The binder, an antibody Fv, covers a mostly helical surface of ribosome-binding factor A from Ruthia magnifica subsp. Calyptogena magnifica, where charged side chains lie among leucines and other nonpolar residues.

Target sequence: MLEQTSYRVERISELIRRELTLLLKTTTKDPRLSGVMITDVLASRDLSSAKVFYTVTKEDRTVVEPILSKASGFFRSRLSKTLDLRHTPALGFIFDSASNTGARIEQLLSKL

Starting antibody: VH: EVTLKESGPALVKPTQTLTLTCTFSGFSLTTFGYGVGWIRQPPGKALEWLANIKESGKKDYNPSLKNRLTISKDTSKNQVVLTMTNMDPVDTATYYCARLDAKILDVWGQGTMVTVSS VL: DIQMTQSPSSLSASVGDRVTITCLASEDIGAYLAWYQQKPGKAPKLLIYAADILKSGVPSRFSGSGSGTDYTLTISSLQPEDFATYYCQQSDSNPWTFGGGTKVEIK

A model of the two together, with the target as the first chain:
């Protein structure tokens, strides 16, 4: 049923978010990733892919995105081992523009 | 509310096989990433991890005991069974089952004391 | 196997004291570290997972810290109900291993 599929997808998305957050905090060695925070994960219904939403506090997103994409094999390997996934979703990293929207509004208001 | 309860014999003779059942409620082994782990604690001593079984059916055993342990699940009954062969007096302990959430043992049963003696 | 060394093995403290318990892993465990509280005759209760994440419902006076091999559990203001033995546990590698425990006694 669609309800059971929805619960499974949401559950896996939650576990991916937890593990990626831990990996970014403790295991990745690239200092340019130290300011990256995972804001949400949305796995596809067939679990072939997962959208990983993130924000940045130090580096610009143009610096961070290629590093995250290049590390996707490492992240998928760790996810497979930790979550015991038979097929680990491909990770697509998507900048969470909501934090930038807030900053743009503040910037626009300061010109008035 | 999540609860787990261990059941099995309180007394086992040396060389016999111990069978312990964990019966739980408030969660299901149909949920991805959930499982059950078994841990024991000899009187006055530290905790020792024994085995895990996950919803997926993946099993992990403590290598020092793997030849003696078998873990299995019955998802429809909300039960997990641990079997330990060739019991010895050094295996006297309180045996716990606990819910496994990925790699976290987050809710534990009350434990059952198993004494191994002649 | 990863050895988990807790210190001290026991301590006495007064209500209101700050209590610190340490856990040393024999190799890097990547923050796959949990803390448990166990009262006499009771099962262990999870307090903290992932080294520093407080389980829902656990009082905020409990906190965890550390990385690599060195980890700490802190009770910022000891309460009478905190009299217990505390265990650390790593879940980085098989077999999962526990520390020897720290017994906290109230003066």
């Amino acid at each position: 049923m669609l309800e059971q599929t929805s619960y499974r997808v949401e559950r896996i998305s939650e576990l991916i978010r937890r593990e990626l957050t831990l990996l970014l905090k403790t295991t990745t060695k690239d200092p340019r990733l130290s300011g990256v925070m995972i804001t949400d994960v949305l796995a596809s219904r067939d679990l072939s892919s997962a959208k990983v939403f993130y924000t940045v506090t130090k580096e610009d997103r143009t610096v961070v995105e290629p590093i995250l994409s290049k590390a996707s094999g490492f992240f998928r390997s760790r996810l497979s081992k930790t979550l015991d996934l038979r097929h680990t979703p491909a990770l697509g990293f998507i900048f969470d523009s909501a934090s930038n929207t807030g900053a743009r509004i503040e910037q626009l208001l300061s010109k008035l | 509310e999540v609860t787990l309860k261990e059941s099995g014999p309180a007394l086992v003779k040396p060389t016999q096989t111990l069978t312990l059942t964990c019966t739980f409620s408030g969660f299901s082994l149909t949920t991805f990433g959930y499982g059950v782990g078994w841990i024991r604690q000899p009187p006055g001593k530290a905790l020792e991890w024994l085995a895990n079984i996950k919803e997926s059916g993946k099993k992990d055993y403590n290598p020092s005991l793997k030849n003696r342990l078998t873990i299995s699940k019955d998802t429809s009954k909300n039960q997990v069974v641990l079997t330990m062969t060739n019991m010895d007096p050094v295996d006297t302990a309180t045996y716990y089952c606990a819910r496994l959430d990925a790699k976290i043992l987050d809710v534990w049963g009350q434990g059952t004391m198993v004494t191994v003696s002649s | 196997d990863i050895q988990m060394t807790q210190s001290p093995s026991s301590l006495s403290a007064s209500v209101g004291d700050r209590v610190t318990i340490t856990c040393l892993a024999s190799e890097d465990i990547g923050a796959y570290l949990a803390w448990y509280q166990q009262k006499p005759g009771k099962a262990p209760k999870l307090l903290i997972y992932a080294a520093d994440i407080l389980k829902s419902g656990v009082p905020s006076r409990f906190s965890g810290s550390g990385s690599g091999t060195d980890y700490t559990l802190t009770i910022s203001s000891l309460q009478p109900e905190d009299f217990a033995t505390y265990y650390c546990q790593q879940s980085d590698s098989n077999p999962w291993t526990f520390g020897g425990g720290t017994k906290v006694e109230i003066k």

Every structure and binding effect here comes from a computer model's assessment of the interface, not from measurement. Residues are numbered sequentially along each chain, and each variant is compared with the parent sequence, the best design at that point.

What does heavy-chain p.Tyr34Trp do in CDR-H1?

Prediction: The variant scores above the starting antibody and becomes the parent sequence. Either ring rests against target Arg11, but now the backbone of neighbouring heavy-chain Gly33 also hydrogen-bonds to that arginine. The broader indole may settle the loop around it.

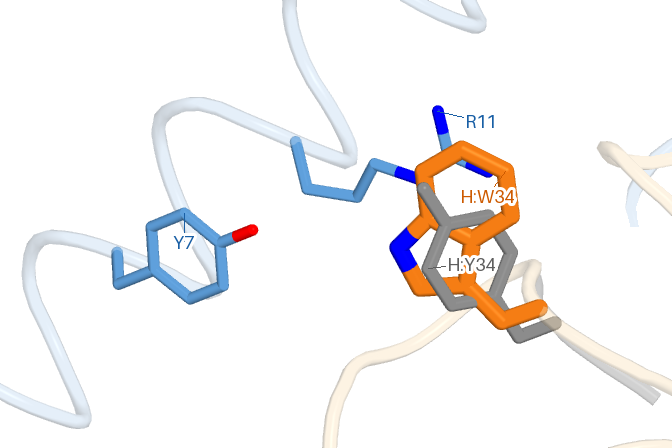
Heavy-chain p.Tyr34Trp, with the old side chain in gray, the new in orange, and target Tyr7 and Arg11 in blue. Throughout, dashed lines are the polar contacts of just the one model drawn; the description keeps to bonds found in a majority of the models.

How does heavy-chain p.Lys58Arg fare in CDR-H2?

Prediction: It scores level with the parent sequence, so lysine stays. Both bases lie against target Asp84 and form a salt bridge with it. Elsewhere, heavy-chain Thr31 loses contact with target Arg11.

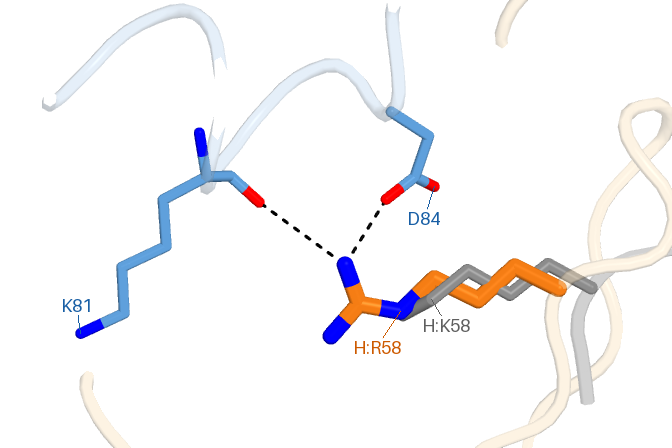
Heavy-chain p.Lys58Arg with target Lys81 and Asp84.

What follows from heavy-chain p.Gly33Arg in CDR-H1?

Prediction: The mutation is expected to hurt badly and is dropped. Glycine's backbone hydrogen-bonds to target Arg11, whereas the variant cannot be placed reliably. A long cation near target Arg11 and Arg18 may be repelled.

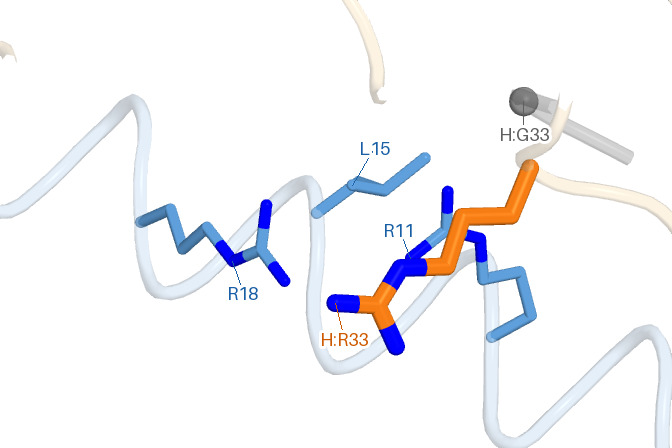
Heavy-chain p.Gly33Arg, laid onto the parent's pose, with target Arg11, Leu15 and Arg18.

Does heavy-chain p.Phe32Tyr in CDR-H1 make a difference?

Prediction: The effect is about neutral, and phenylalanine remains. Both residues nestle against target Ile12, Leu15 and Leu85 and hydrogen-bond through the backbone to target Arg11. Heavy-chain Ala102 gains contact with target Leu15, without evident benefit.

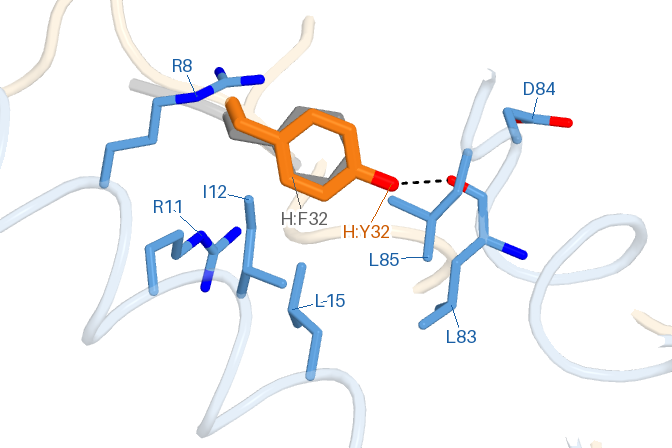
Heavy-chain p.Phe32Tyr among target Arg8, Arg11, Ile12, Leu15 and Leu85.

What about light-chain p.Tyr32Arg in CDR-L1?

Prediction: The predicted effect is positive, and the mutation is carried forward. Tyrosine hydrogen-bonds to target Glu19 and leans on both it and target Leu22. Arginine keeps the leucine contact and forms a salt bridge with the glutamate, which apparently outweighs the like charge of nearby target Arg78.

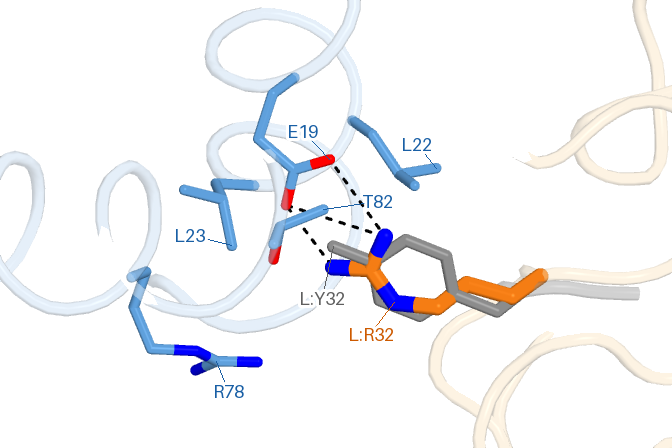
Light-chain p.Tyr32Arg with target Glu19, Leu22 and Arg78.

How does heavy-chain p.Lys58Arg behave in this new parent sequence?

Prediction: Again there is no appreciable change, and lysine is retained. Arginine reproduces its packing and salt bridge with target Asp84, suggesting that either positive side chain serves.

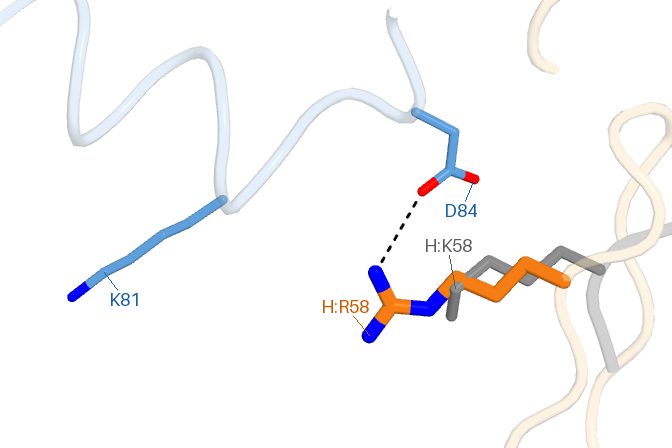
Heavy-chain p.Lys58Arg beside target Lys81 and Asp84.

What happens with light-chain p.Arg32Asn?

Prediction: This variant scores below the parent sequence and is set aside. The short, neutral asparagine gives up the salt bridge to target Glu19 and only grazes target Leu22. Heavy-chain Lys103 pairs with the glutamate instead, seemingly without making up the loss.

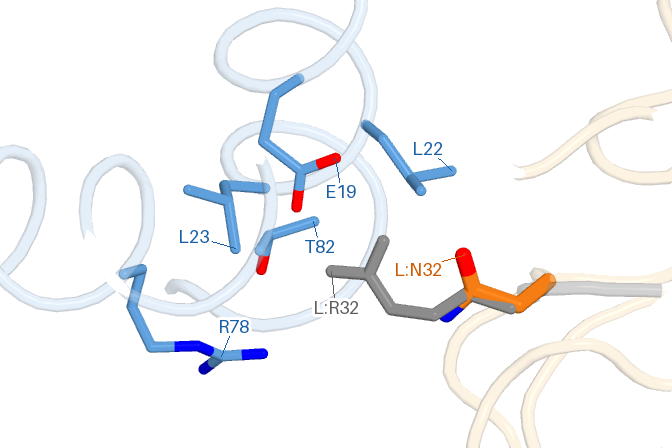
Light-chain p.Arg32Asn with target Glu19, Leu22 and Arg78.

Where does heavy-chain p.Asp101Tyr, in CDR-H3, leave the design?

Prediction: It scores far below the parent sequence, so aspartate stays. The carboxylate forms salt bridges with target Arg11 and Arg18, while the tyrosine variant has no dependable modelled position. A bulky, neutral ring probably cannot replace that charge pairing.

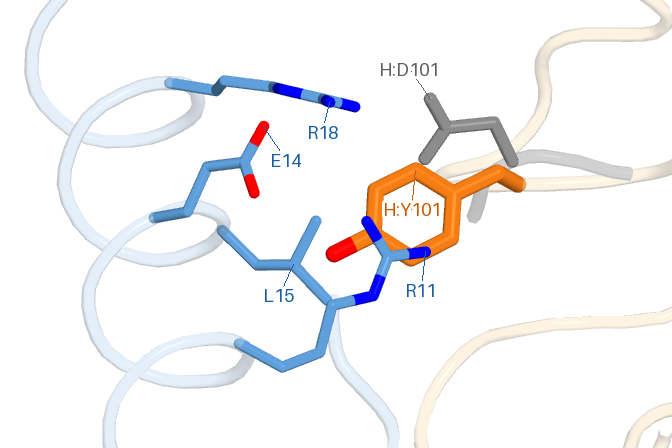
Heavy-chain p.Asp101Tyr, overlaid on the parent's pose, with target Arg11, Glu14, Leu15 and Arg18.

What comes of light-chain p.Ala50Pro in CDR-L2?

Prediction: It is expected neither to help nor to hurt, and is not adopted. Alanine just brushes target Leu22, and proline sits more fully against it, but the added nonpolar contact brings no clear gain.

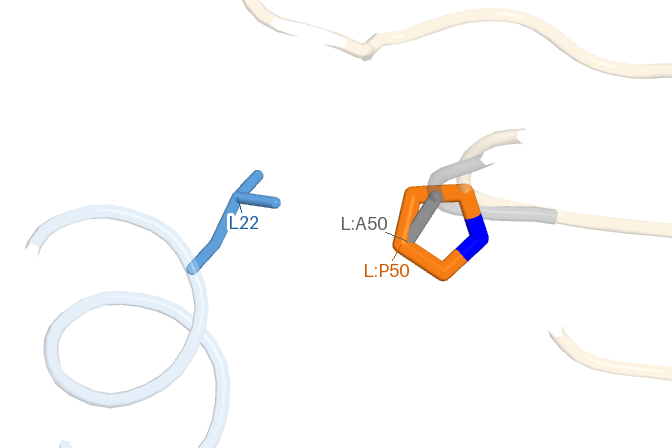
Light-chain p.Ala50Pro next to target Leu22.

And light-chain p.Ala50Ile, at the same position?

Prediction: The predicted effect is strongly negative, and alanine is kept. Like proline, isoleucine turns a glancing touch on target Leu22 into real packing, so the contacts do not explain the drop.

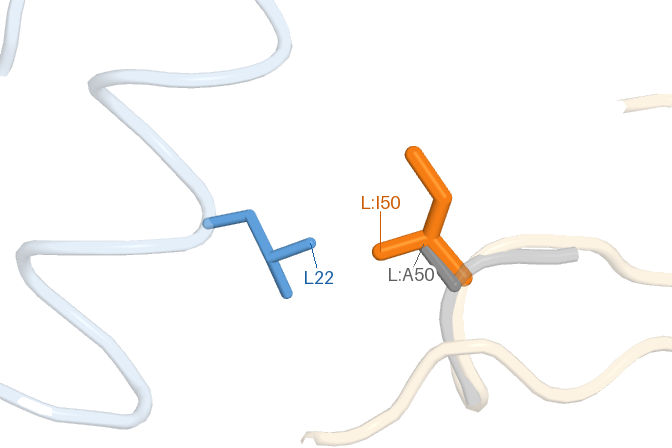
Light-chain p.Ala50Ile next to target Leu22.

How does light-chain p.Arg32Lys compare?

Prediction: Lysine is expected to hurt greatly, so arginine remains. It still lies against target Leu22 and close to the positive target Arg78, but lacks the salt bridge to target Glu19. Charge alone seems insufficient: that pairing may need arginine's reach and broad guanidinium group.

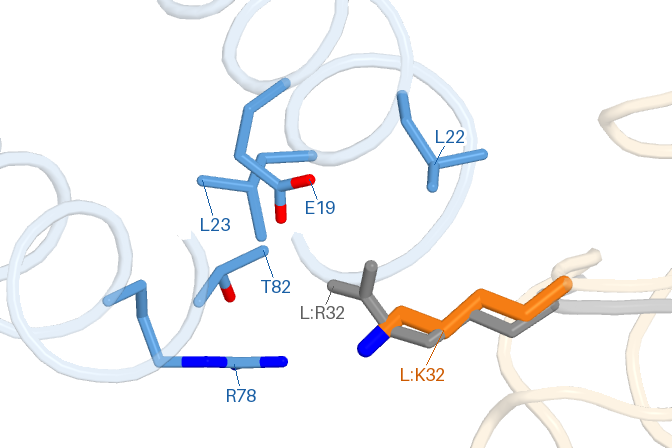
Light-chain p.Arg32Lys with target Glu19, Leu22 and Arg78.

What is the effect of light-chain p.Asp52Tyr in CDR-L2?

Prediction: The variant roughly ties with the parent sequence, which stands. Aspartate's salt bridge with target Lys25 gives way to a ring resting against that lysine, perhaps an even trade.

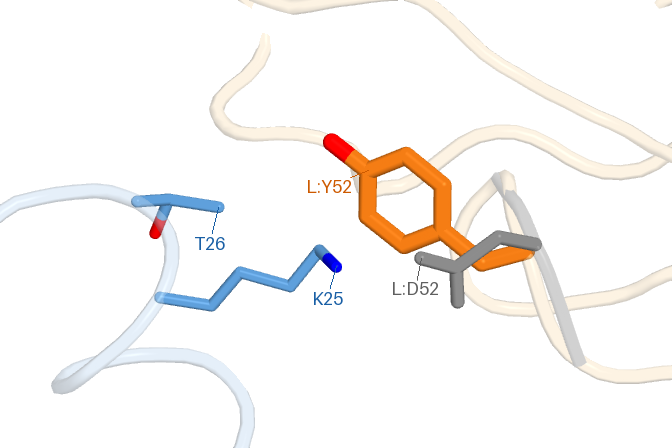
Light-chain p.Asp52Tyr with target Lys25 and Thr26.

What does light-chain p.Ala31Thr bring to CDR-L1?

Prediction: Its predicted effect is negative, and it is discarded. Alanine skims target Leu22 and Thr26, while threonine skims these and target Lys25. Such faint contacts offer no clear reason for the loss.

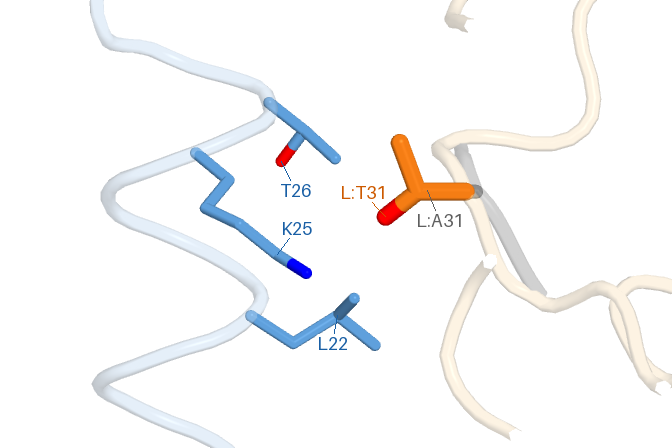
Light-chain p.Ala31Thr with target Leu22, Lys25 and Thr26.

How does heavy-chain p.Gly33Gln turn out?

Prediction: It scores about the same as the parent sequence, so glycine stays. Glutamine preserves the backbone hydrogen bond to target Arg11, meets target Leu15 and hydrogen-bonds to the backbone of target Leu83. Heavy-chain Phe32 also gains packing against target Arg11 and Leu83. There is evidently room for a neutral side chain, which hints that arginine's trouble here lies in its charge or extra length.

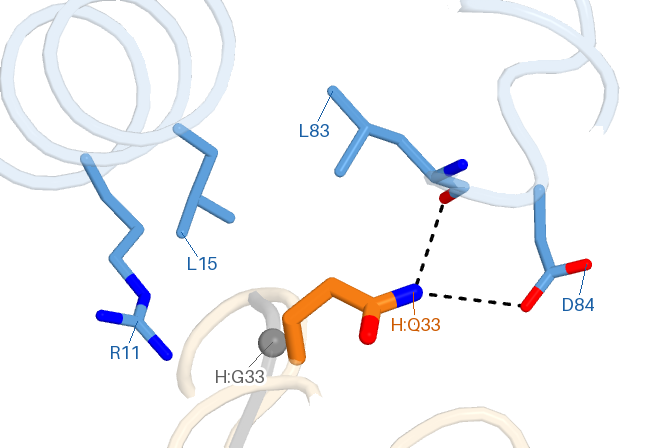
Heavy-chain p.Gly33Gln with target Arg11, Leu15, Leu83 and Asp84.

What if CDR-H3 carries heavy-chain p.Asp101Trp?

Prediction: A large negative effect is predicted, and the mutation is left behind. Tryptophan has no charge to replace aspartate's salt bridges with target Arg11 and Arg18, and the variant's placement is uncertain. As with tyrosine, lost charge, added bulk or both could be responsible.

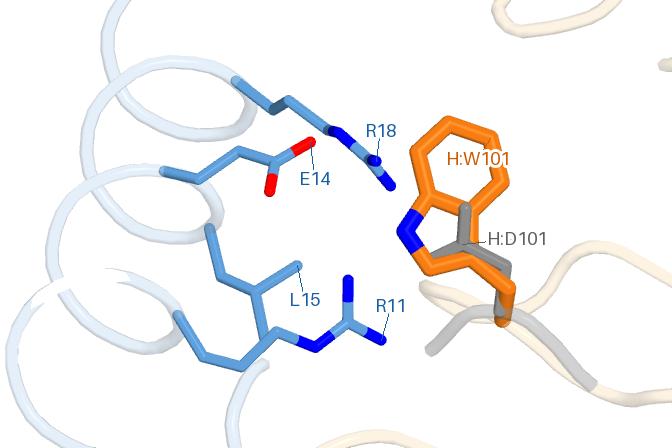
Heavy-chain p.Asp101Trp, superimposed on the parent's pose, with target Arg11, Glu14, Leu15 and Arg18.

Does heavy-chain p.Thr31Val in CDR-H1 shift the balance?

Prediction: Little changes, and threonine is retained. Threonine touches target Tyr7 and Arg11, while the similarly shaped valine keeps only the arginine contact. The hydroxyl appears dispensable.

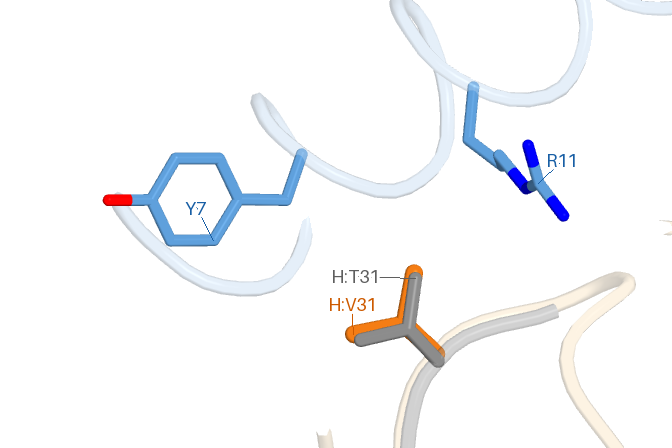
Heavy-chain p.Thr31Val with target Tyr7 and Arg11.

What results from light-chain p.Gly30Glu in CDR-L1?

Prediction: The mutation is expected to help and joins the parent sequence. Glycine hardly reaches target Leu22 and Thr26, whereas glutamate rests against target Thr27 and forms a salt bridge with target Arg78. Its negative charge may also ease the repulsion between that arginine and light-chain Arg32.

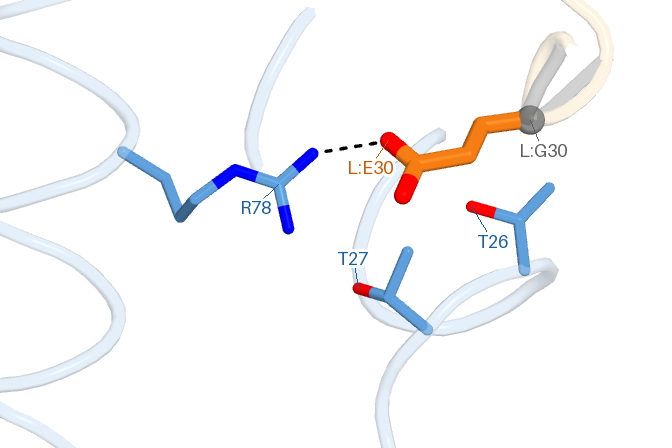
Light-chain p.Gly30Glu with target Thr26, Thr27 and Arg78.

The best design overall combines heavy-chain p.Tyr34Trp with light-chain p.Tyr32Arg and p.Gly30Glu. It scores far above the starting antibody, and its interface is predicted with confidence.

Final antibody: VH: EVTLKESGPALVKPTQTLTLTCTFSGFSLTTFGWGVGWIRQPPGKALEWLANIKESGKKDYNPSLKNRLTISKDTSKNQVVLTMTNMDPVDTATYYCARLDAKILDVWGQGTMVTVSS VL: DIQMTQSPSSLSASVGDRVTITCLASEDIEARLAWYQQKPGKAPKLLIYAADILKSGVPSRFSGSGSGTDYTLTISSLQPEDFATYYCQQSDSNPWTFGGGTKVEIK

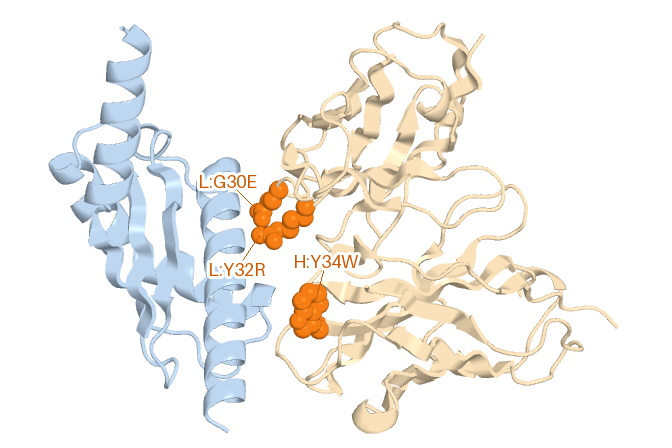
The whole final complex, with the target in pale blue, the binder in pale orange and the side chains that differ from the start as orange spheres.

What, then, does this target want from a binder?

The predictions favor matched charges around a nonpolar patch. In the heavy chain, they favor a small acid at Asp101, facing target Arg11 and Arg18, with Trp34 and the backbone of positions 32 and 33 also holding target Arg11. Phenylalanine or tyrosine at heavy-chain position 32 covers target Ile12, Leu15 and Leu85. Heavy-chain Lys54 and Lys58 pair with target Asp84, and arginine does about as well at 58.

In the light chain, they favor arginine specifically at position 32, reaching target Glu19 and Leu22, and glutamate at 30, opposite target Arg78. Light-chain position 52 can meet target Lys25 with either aspartate or tyrosine.

The changes to avoid, by these predictions, are large aromatics at heavy-chain 101, arginine at heavy-chain 33, asparagine or lysine at light-chain 32, threonine at light-chain 31 and isoleucine at light-chain 50. Extra contact alone does not reliably improve predicted binding; the favored mutations all bring a new hydrogen bond or salt bridge to a charged side chain of the target.